Designing a nanobody against a mycoredoxin

A tyrosine on a strand of this Chloroflexota bacterium mycoredoxin offers a binder both an aromatic ring and a hydroxyl, close to a helix bearing two leucines.

Target: MSNGIMMYSTTWCPDCRTAKRVFKEEQIAYTEIDIEKDESARDLVVKLNGGNQVVPTIVFPDGSMLAEPSAAVLKEKIASLR

Starting nanobody: QVQLVESGGGLVQAGGSLRLSCAASGSDSIMEIVGWYRQAPGKQRDFLAVINRGGITNYADSVKGRFTISRDNAKNTAYLQMNSLKVEDTAVYYCAALVNSPNPGAYWGQGTQVTVSS

Modelled complex:
Amino acid sequence: MSNGIMMYSTTWCPDCRTAKRVFKEEQIAYTEIDIEKDESARDLVVKLNGGNQVVPTIVFPDGSMLAEPSAAVLKEKIASLR
Amino acid sequence: QVQLVESGGGLVQAGGSLRLSCAASGSDSIMEIVGWYRQAPGKQRDFLAVINRGGITNYADSVKGRFTISRDNAKNTAYLQMNSLKVEDTAVYYCAALVNSPNPGAYWGQGTQVTVSS
Repeated sequence: MSNGIMMYSTTWCPDCRTAKRVFKEEQIAYTEIDIEKDESARDLVVKLNGGNQVVPTIVFPDGSMLAEPSAAVLKEKIASLR
Repeated sequence: QVQLVESGGGLVQAGGSLRLSCAASGSDSIMEIVGWYRQAPGKQRDFLAVINRGGITNYADSVKGRFTISRDNAKNTAYLQMNSLKVEDTAVYYCAALVNSPNPGAYWGQGTQVTVSS
């Protein structure tokens, strides 16, 4: 089953604010997980990213992943999934 | 509610192999990122390997070359192939996953015992 977009974030993440703005502008639903409030989620994301806590980390329905994308990169990715 | 279930544990002789499986319950539950961990008695839990839906992996140095993480997205299942097992690999093995579901977040399995005899 393919679900929507997952965003792993922290509460005070400026780059996460950029991603949220793009999602709102593009009318894209997403699920957000705050990795400061879920230690196990944080460990999985950190281990996958090679030991760095990179936020936002965004996972798309096709299984692909973007870390800290610019607004332009994120918009291009969304367009490719339409 | 999401539950992760490990299977494939058991007793094996040193030098042998085992394949562990981790599956998520629930039709709406997709494991986005899956990790394997283990904990021996009296020791802290150790990270072993991680994989995402796209097949990106990472391994702890202690198991690199002996353990291989993989997944079958159609079955929503992840695997840990363990080769060249040593007595010191004896532990309870746990999967953990970031699950995309109506209740998203990290979930843990109950654990499966692996015992390596000399």

All structures and outcomes here are computed, with a prediction model's interface score standing in for experiment. Numbering is sequential along each chain, without an antibody scheme. Mutations are always in the nanobody, and each mutant is compared with the reference, the best design so far.

1. What does asparagine 52 to tyrosine do in CDR2? It is predicted to be strongly deleterious. Asn52 rests against target Leu48, whereas the mutant cannot be placed reliably. The ring may be too bulky here.

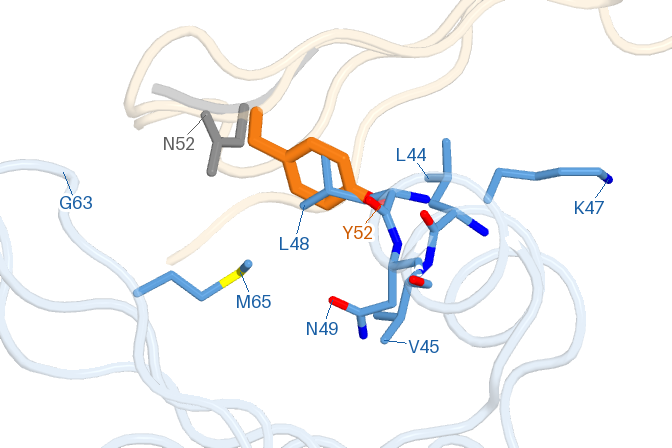
Asparagine 52 to tyrosine overlaid near target Leu48, Gly63 and Met65, with the old side chain gray, the new orange and target residues blue. Here and below, any dashes link polar atoms that lie close in one sampled model; a bond that most other predictions lack is treated as absent in the text.

2. How do isoleucine 33 to tyrosine, glycine 35 to aspartate and alanine 106 to threonine fare together? They are far inferior by the score, with no dependable binding mode. In CDR1, Ile33 lies against target Tyr8, Leu44 and Leu48, and Gly35 grazes Leu44; in CDR3, Ala106 meets Asp38, Ser40 and Ala41. Bulk or charge beside the leucines may be responsible, but no mutation is isolated.

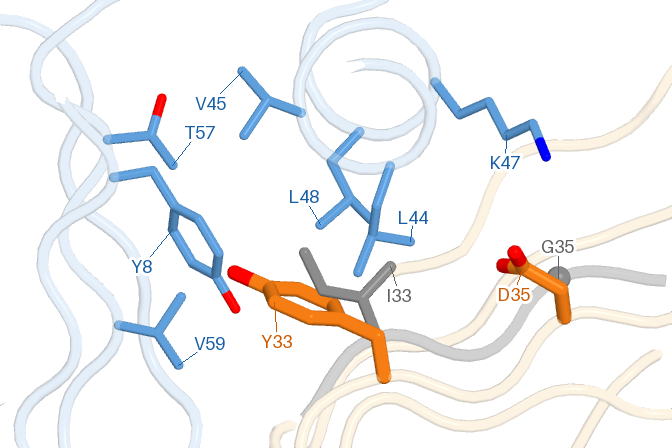
Isoleucine 33 to tyrosine and glycine 35 to aspartate, near target Tyr8, Leu44 and Leu48.

3. What about glutamate 32 to asparagine, isoleucine 51 to threonine and isoleucine 56 to phenylalanine? The trio is computed to be favorable and becomes the reference. Asn32 keeps the glutamate's contact with target Met6, adds Val59 and hydrogen-bonds to Tyr8. A neutral amide plausibly suits this largely nonpolar strand surface, though credit is shared. In CDR2, position 51 still brushes Leu48 and position 56 still leans on it.

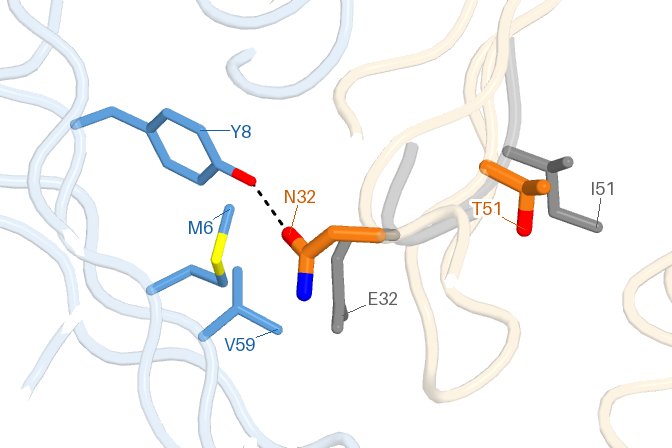
Glutamate 32 to asparagine and isoleucine 51 to threonine, with target Met6, Tyr8 and Val59.

4. What follows from glycine 35 to tyrosine with asparagine 52 to lysine? The pair is predicted to destabilize the complex greatly. The nanobody docks differently: Tyr35 meets target Trp12 and Pro14, and Lys52 forms salt bridges with Asp15 and Glu68. These replace the two positions' contacts with Leu44 and Leu48, apparently a poor exchange.

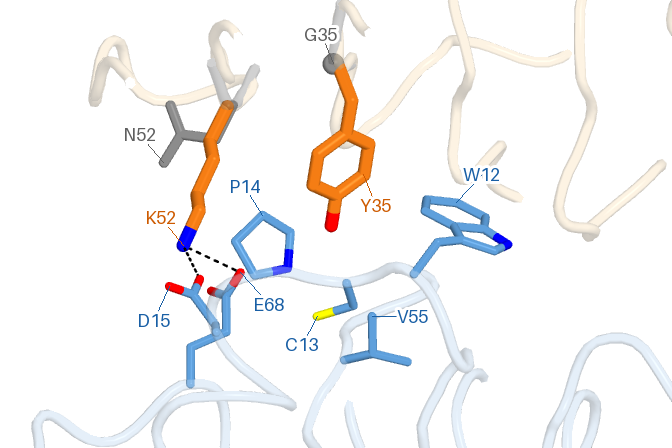
Overlay of glycine 35 to tyrosine and asparagine 52 to lysine, with target Trp12, Pro14, Asp15 and Glu68.

5. How does asparagine 100 to tryptophan perform in CDR3? It is inferior by the score. The indole retains contact with target Met6 and adds a hydrogen bond to Thr31, so the contacts leave the decline unexplained.

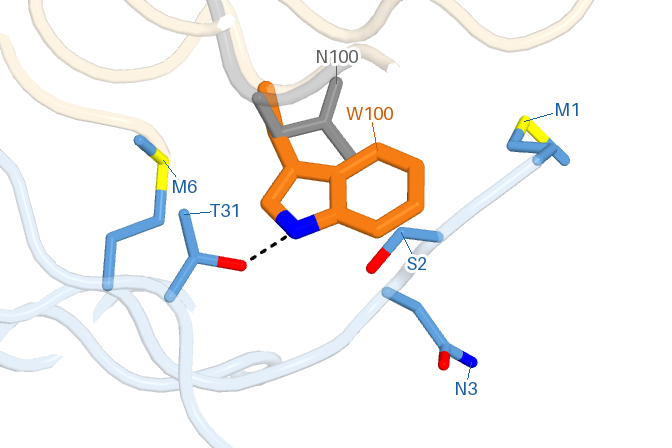
Asparagine 100 to tryptophan, beside target Met6 and Thr31.

6. And alanine 106 to leucine? This is computed to be unfavorable. Leucine keeps target Ser40 and Ala41 and reaches Leu44, but its backbone no longer hydrogen-bonds to Asp38, and framework Trp108 loses its bond to Ser40. Leucine's particular shape may sit awkwardly against the helix.

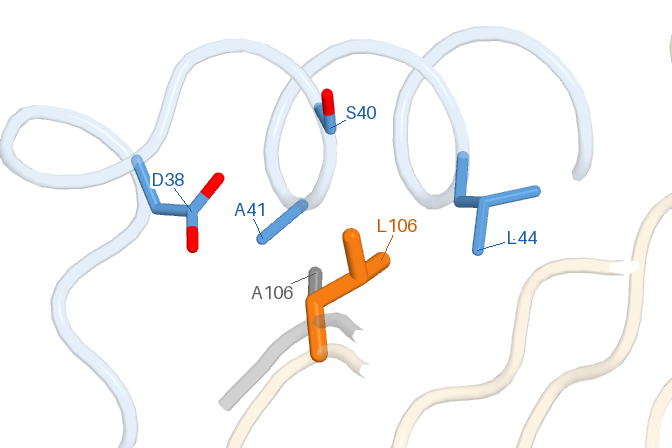
Alanine 106 to leucine, with target Asp38, Ser40, Ala41 and Leu44.

7. Where does asparagine 52 to phenylalanine lead? It is predicted to be severely deleterious, and the asparagine's contact with target Leu48 gives way to an uncertain placement. Since tyrosine behaves alike, the ring itself is the likely problem.

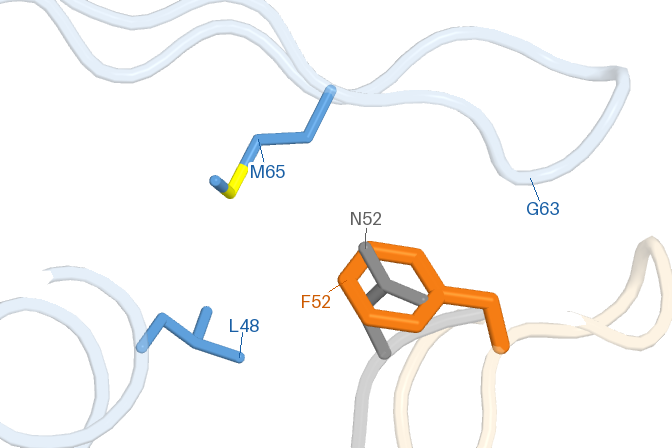
Asparagine 52 to phenylalanine, near target Leu48, Gly63 and Met65.

8. What is the effect of asparagine 100 to leucine? It is predicted to destabilize the complex. Leucine touches target Gly4 as well as Met6, and nanobody Asn52 gains a hydrogen bond to the Gly63 backbone. These gains do not explain the result; position 100 may prefer a small polar residue.

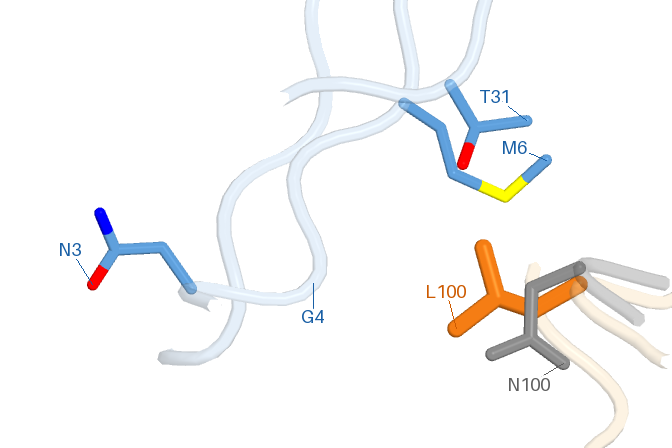
Asparagine 100 to leucine, beside target Gly4, Met6 and Thr31.

9. How do glycine 54 to phenylalanine and alanine 106 to serine compare with the reference? They are inferior by the score. In CDR2, Phe54 settles onto target Gly63, which glycine only skims, and Ser106 adds a hydrogen bond to Asp38. However, nanobody Asn32 loses Met6, Val59 and its bond to Tyr8, which may outweigh the gains.

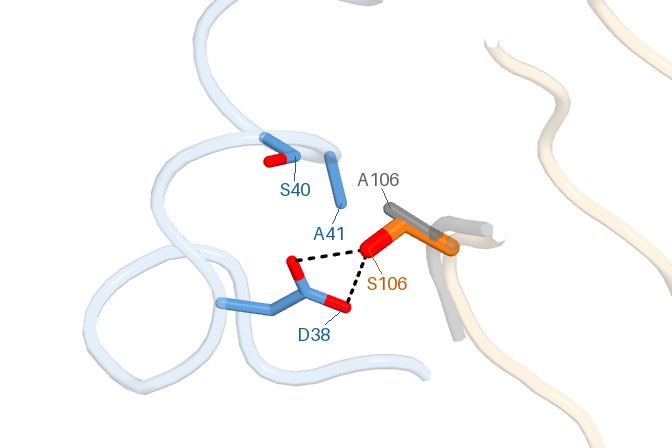
Alanine 106 to serine, with target Asp38, Ser40 and Ala41.

10. What happens with leucine 98 to arginine in CDR3? It is computed to be highly unfavorable, leaving no trustworthy docking. Leu98 nestles among target Tyr8, Ala41 and Leu44, a nonpolar setting that probably cannot house a long, charged side chain.

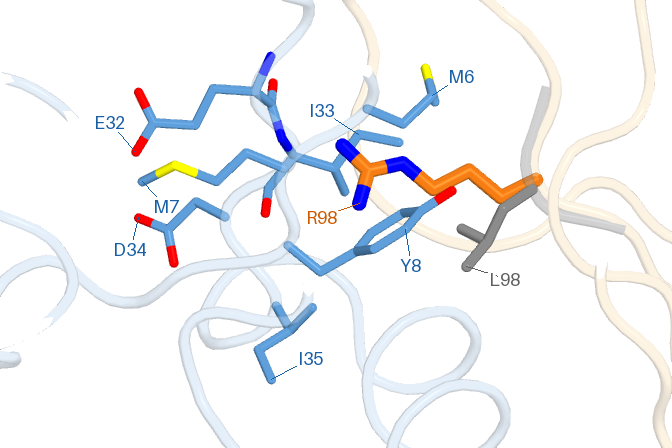
Overlay of leucine 98 to arginine, near target Met6, Tyr8 and Ile33.

11. What does asparagine 32 to isoleucine change? It is predicted to be deleterious. Isoleucine preserves contact with target Met6 and Val59 but cannot hydrogen-bond to Tyr8, suggesting that this bond contributes.

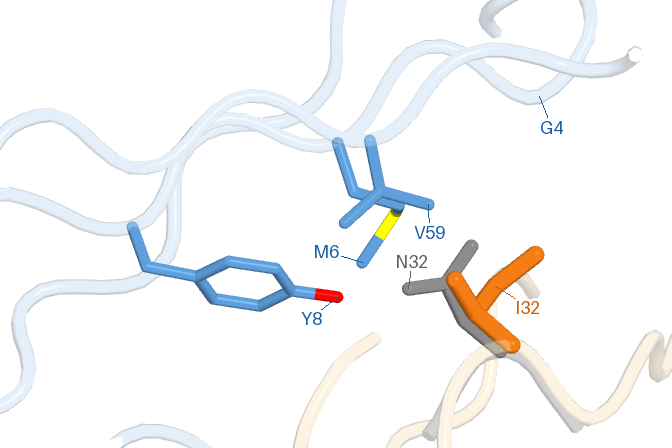
Asparagine 32 to isoleucine, with target Met6, Tyr8 and Val59.

12. What comes of valine 99 to asparagine with glycine 105 to leucine, both in CDR3? The mutant is much inferior by the score. Position 99 loses its faint contacts with target Met6 and Ile33, while position 105 loses Ile33 and still grazes Asp38. Elsewhere, nanobody Phe56 gains Met65 and Pro102 gains a backbone hydrogen bond to Asp34, but Asn32 leaves Met6 and Val59. Either mutation might reshape the loop.

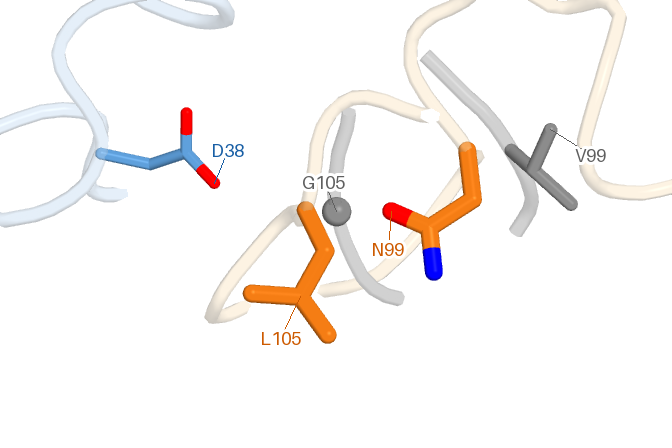
Overlay of valine 99 to asparagine and glycine 105 to leucine, with target Asp38.

13. And leucine 98 to tyrosine? It is predicted to destabilize the complex sharply, and the model finds no convincing arrangement. Taken with arginine, this suggests that the space among target Tyr8, Ala41 and Leu44 suits a compact aliphatic group.

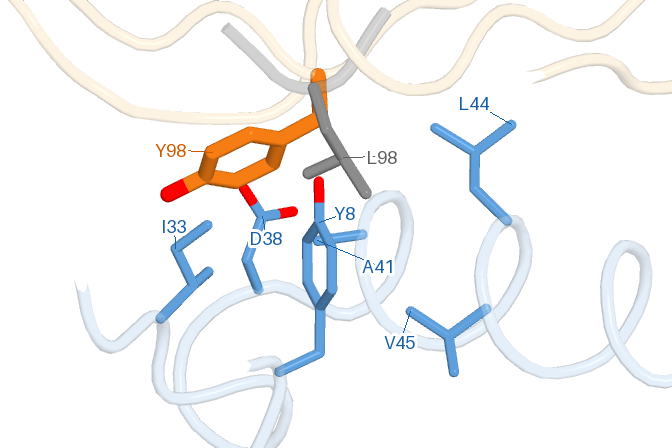
Leucine 98 to tyrosine, among target Tyr8, Ile33, Ala41 and Leu44.

14. How do asparagine 32 to leucine, valine 99 to isoleucine and asparagine 100 to leucine combine? They are computed to be unfavorable. Leu32 keeps target Met6 but loses Val59 and the Tyr8 bond, Ile99 just brushes Met6, and Leu100 adds Gly4 and Thr31. Nanobody Leu98 also trades Leu44 for Met6. The result fits the single mutants at 32 and 100.

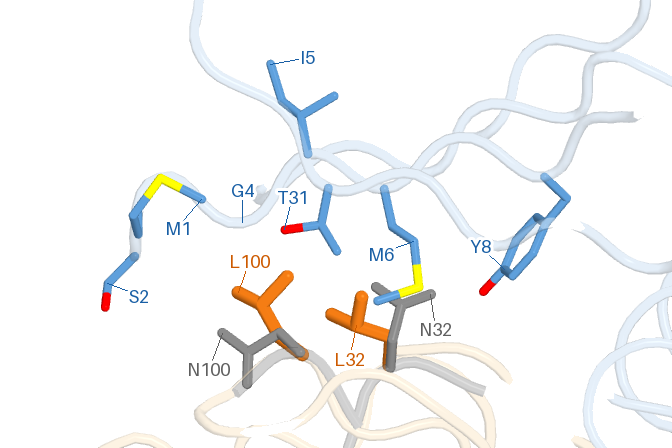
Asparagine 32 to leucine and asparagine 100 to leucine, with target Gly4, Met6, Tyr8 and Thr31.

15. What about asparagine 52 to glutamine with serine 101 to threonine? The pair is predicted to be beneficial and becomes the reference. Gln52 stays on target Leu48 and hydrogen-bonds to the Gly63 backbone, plausibly helped by its extra methylene. Position 101 in CDR3 has no lasting target contact either way, but neighboring Asn100 gains Thr31, so either mutation may contribute.

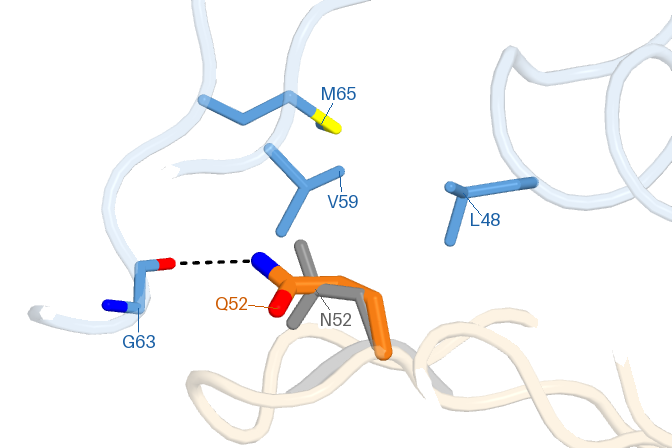
Asparagine 52 to glutamine, with target Leu48, Gly63 and Met65.

16. How does alanine 106 to isoleucine fare? It is superior by the score and is carried forward. Isoleucine keeps target Ser40 and Ala41, and nanobody Val50 gains Leu44. The backbone bond to Asp38 disappears here too, so its loss alone cannot explain the leucine result. Isoleucine's branching may fit better, though the contacts do not settle this.

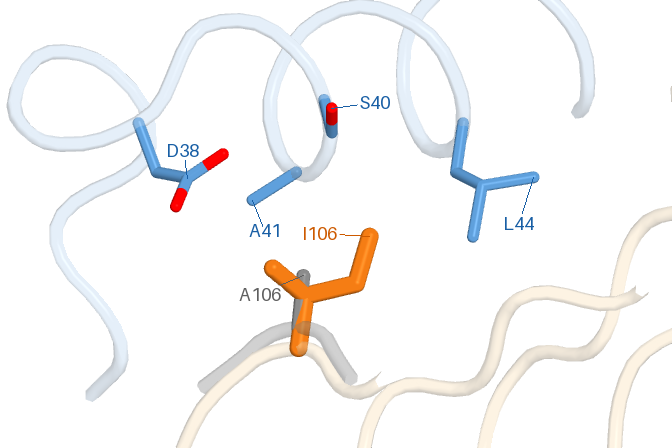
Alanine 106 to isoleucine, with target Asp38, Ser40, Ala41 and Leu44.

The best design combines the mutations of mutants 3, 15 and 16. It is far superior to the start by the score, and its interface is predicted with confidence.

Final nanobody: QVQLVESGGGLVQAGGSLRLSCAASGSDSIMNIVGWYRQAPGKQRDFLAVTQRGGFTNYADSVKGRFTISRDNAKNTAYLQMNSLKVEDTAVYYCAALVNTPNPGIYWGQGTQVTVSS

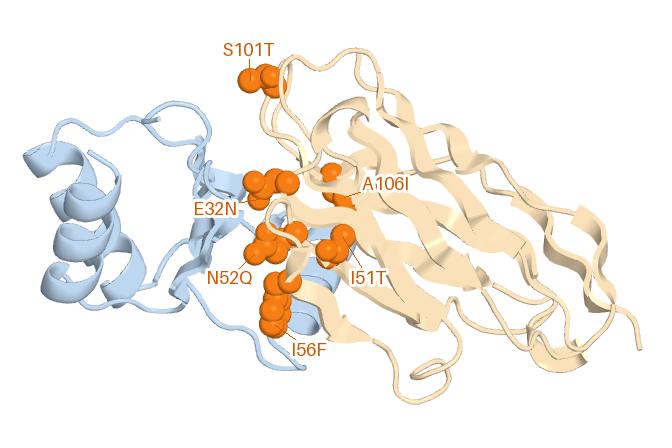
The final complex, with the target pale blue, the nanobody pale orange and side chains differing from the start as orange spheres.

The predictions favor a nonpolar core, with nanobody Ile33, Val50 and Leu98 covering target Tyr8, Leu44 and Leu48. Phe56 extends this to Met65, and Ile106 rests on Ser40 and Ala41. Around the core they favor neutral amides: Asn32 bonding to target Tyr8, Gln52 to the Gly63 backbone, and Asn100 lying against Met6 and Thr31. Further hydrogen bonds run from nanobody Tyr37 to target Asp43, from Arg53 to the Pro61 backbone, and from Asn58 to the Lys47 and Leu48 backbone.

They argue against aromatic rings at 52, arginine or tyrosine at 98, aliphatic residues at 32, tryptophan or leucine at 100, and leucine at 106. On this surface, shape and well-placed polar groups appear to matter more than added contacts.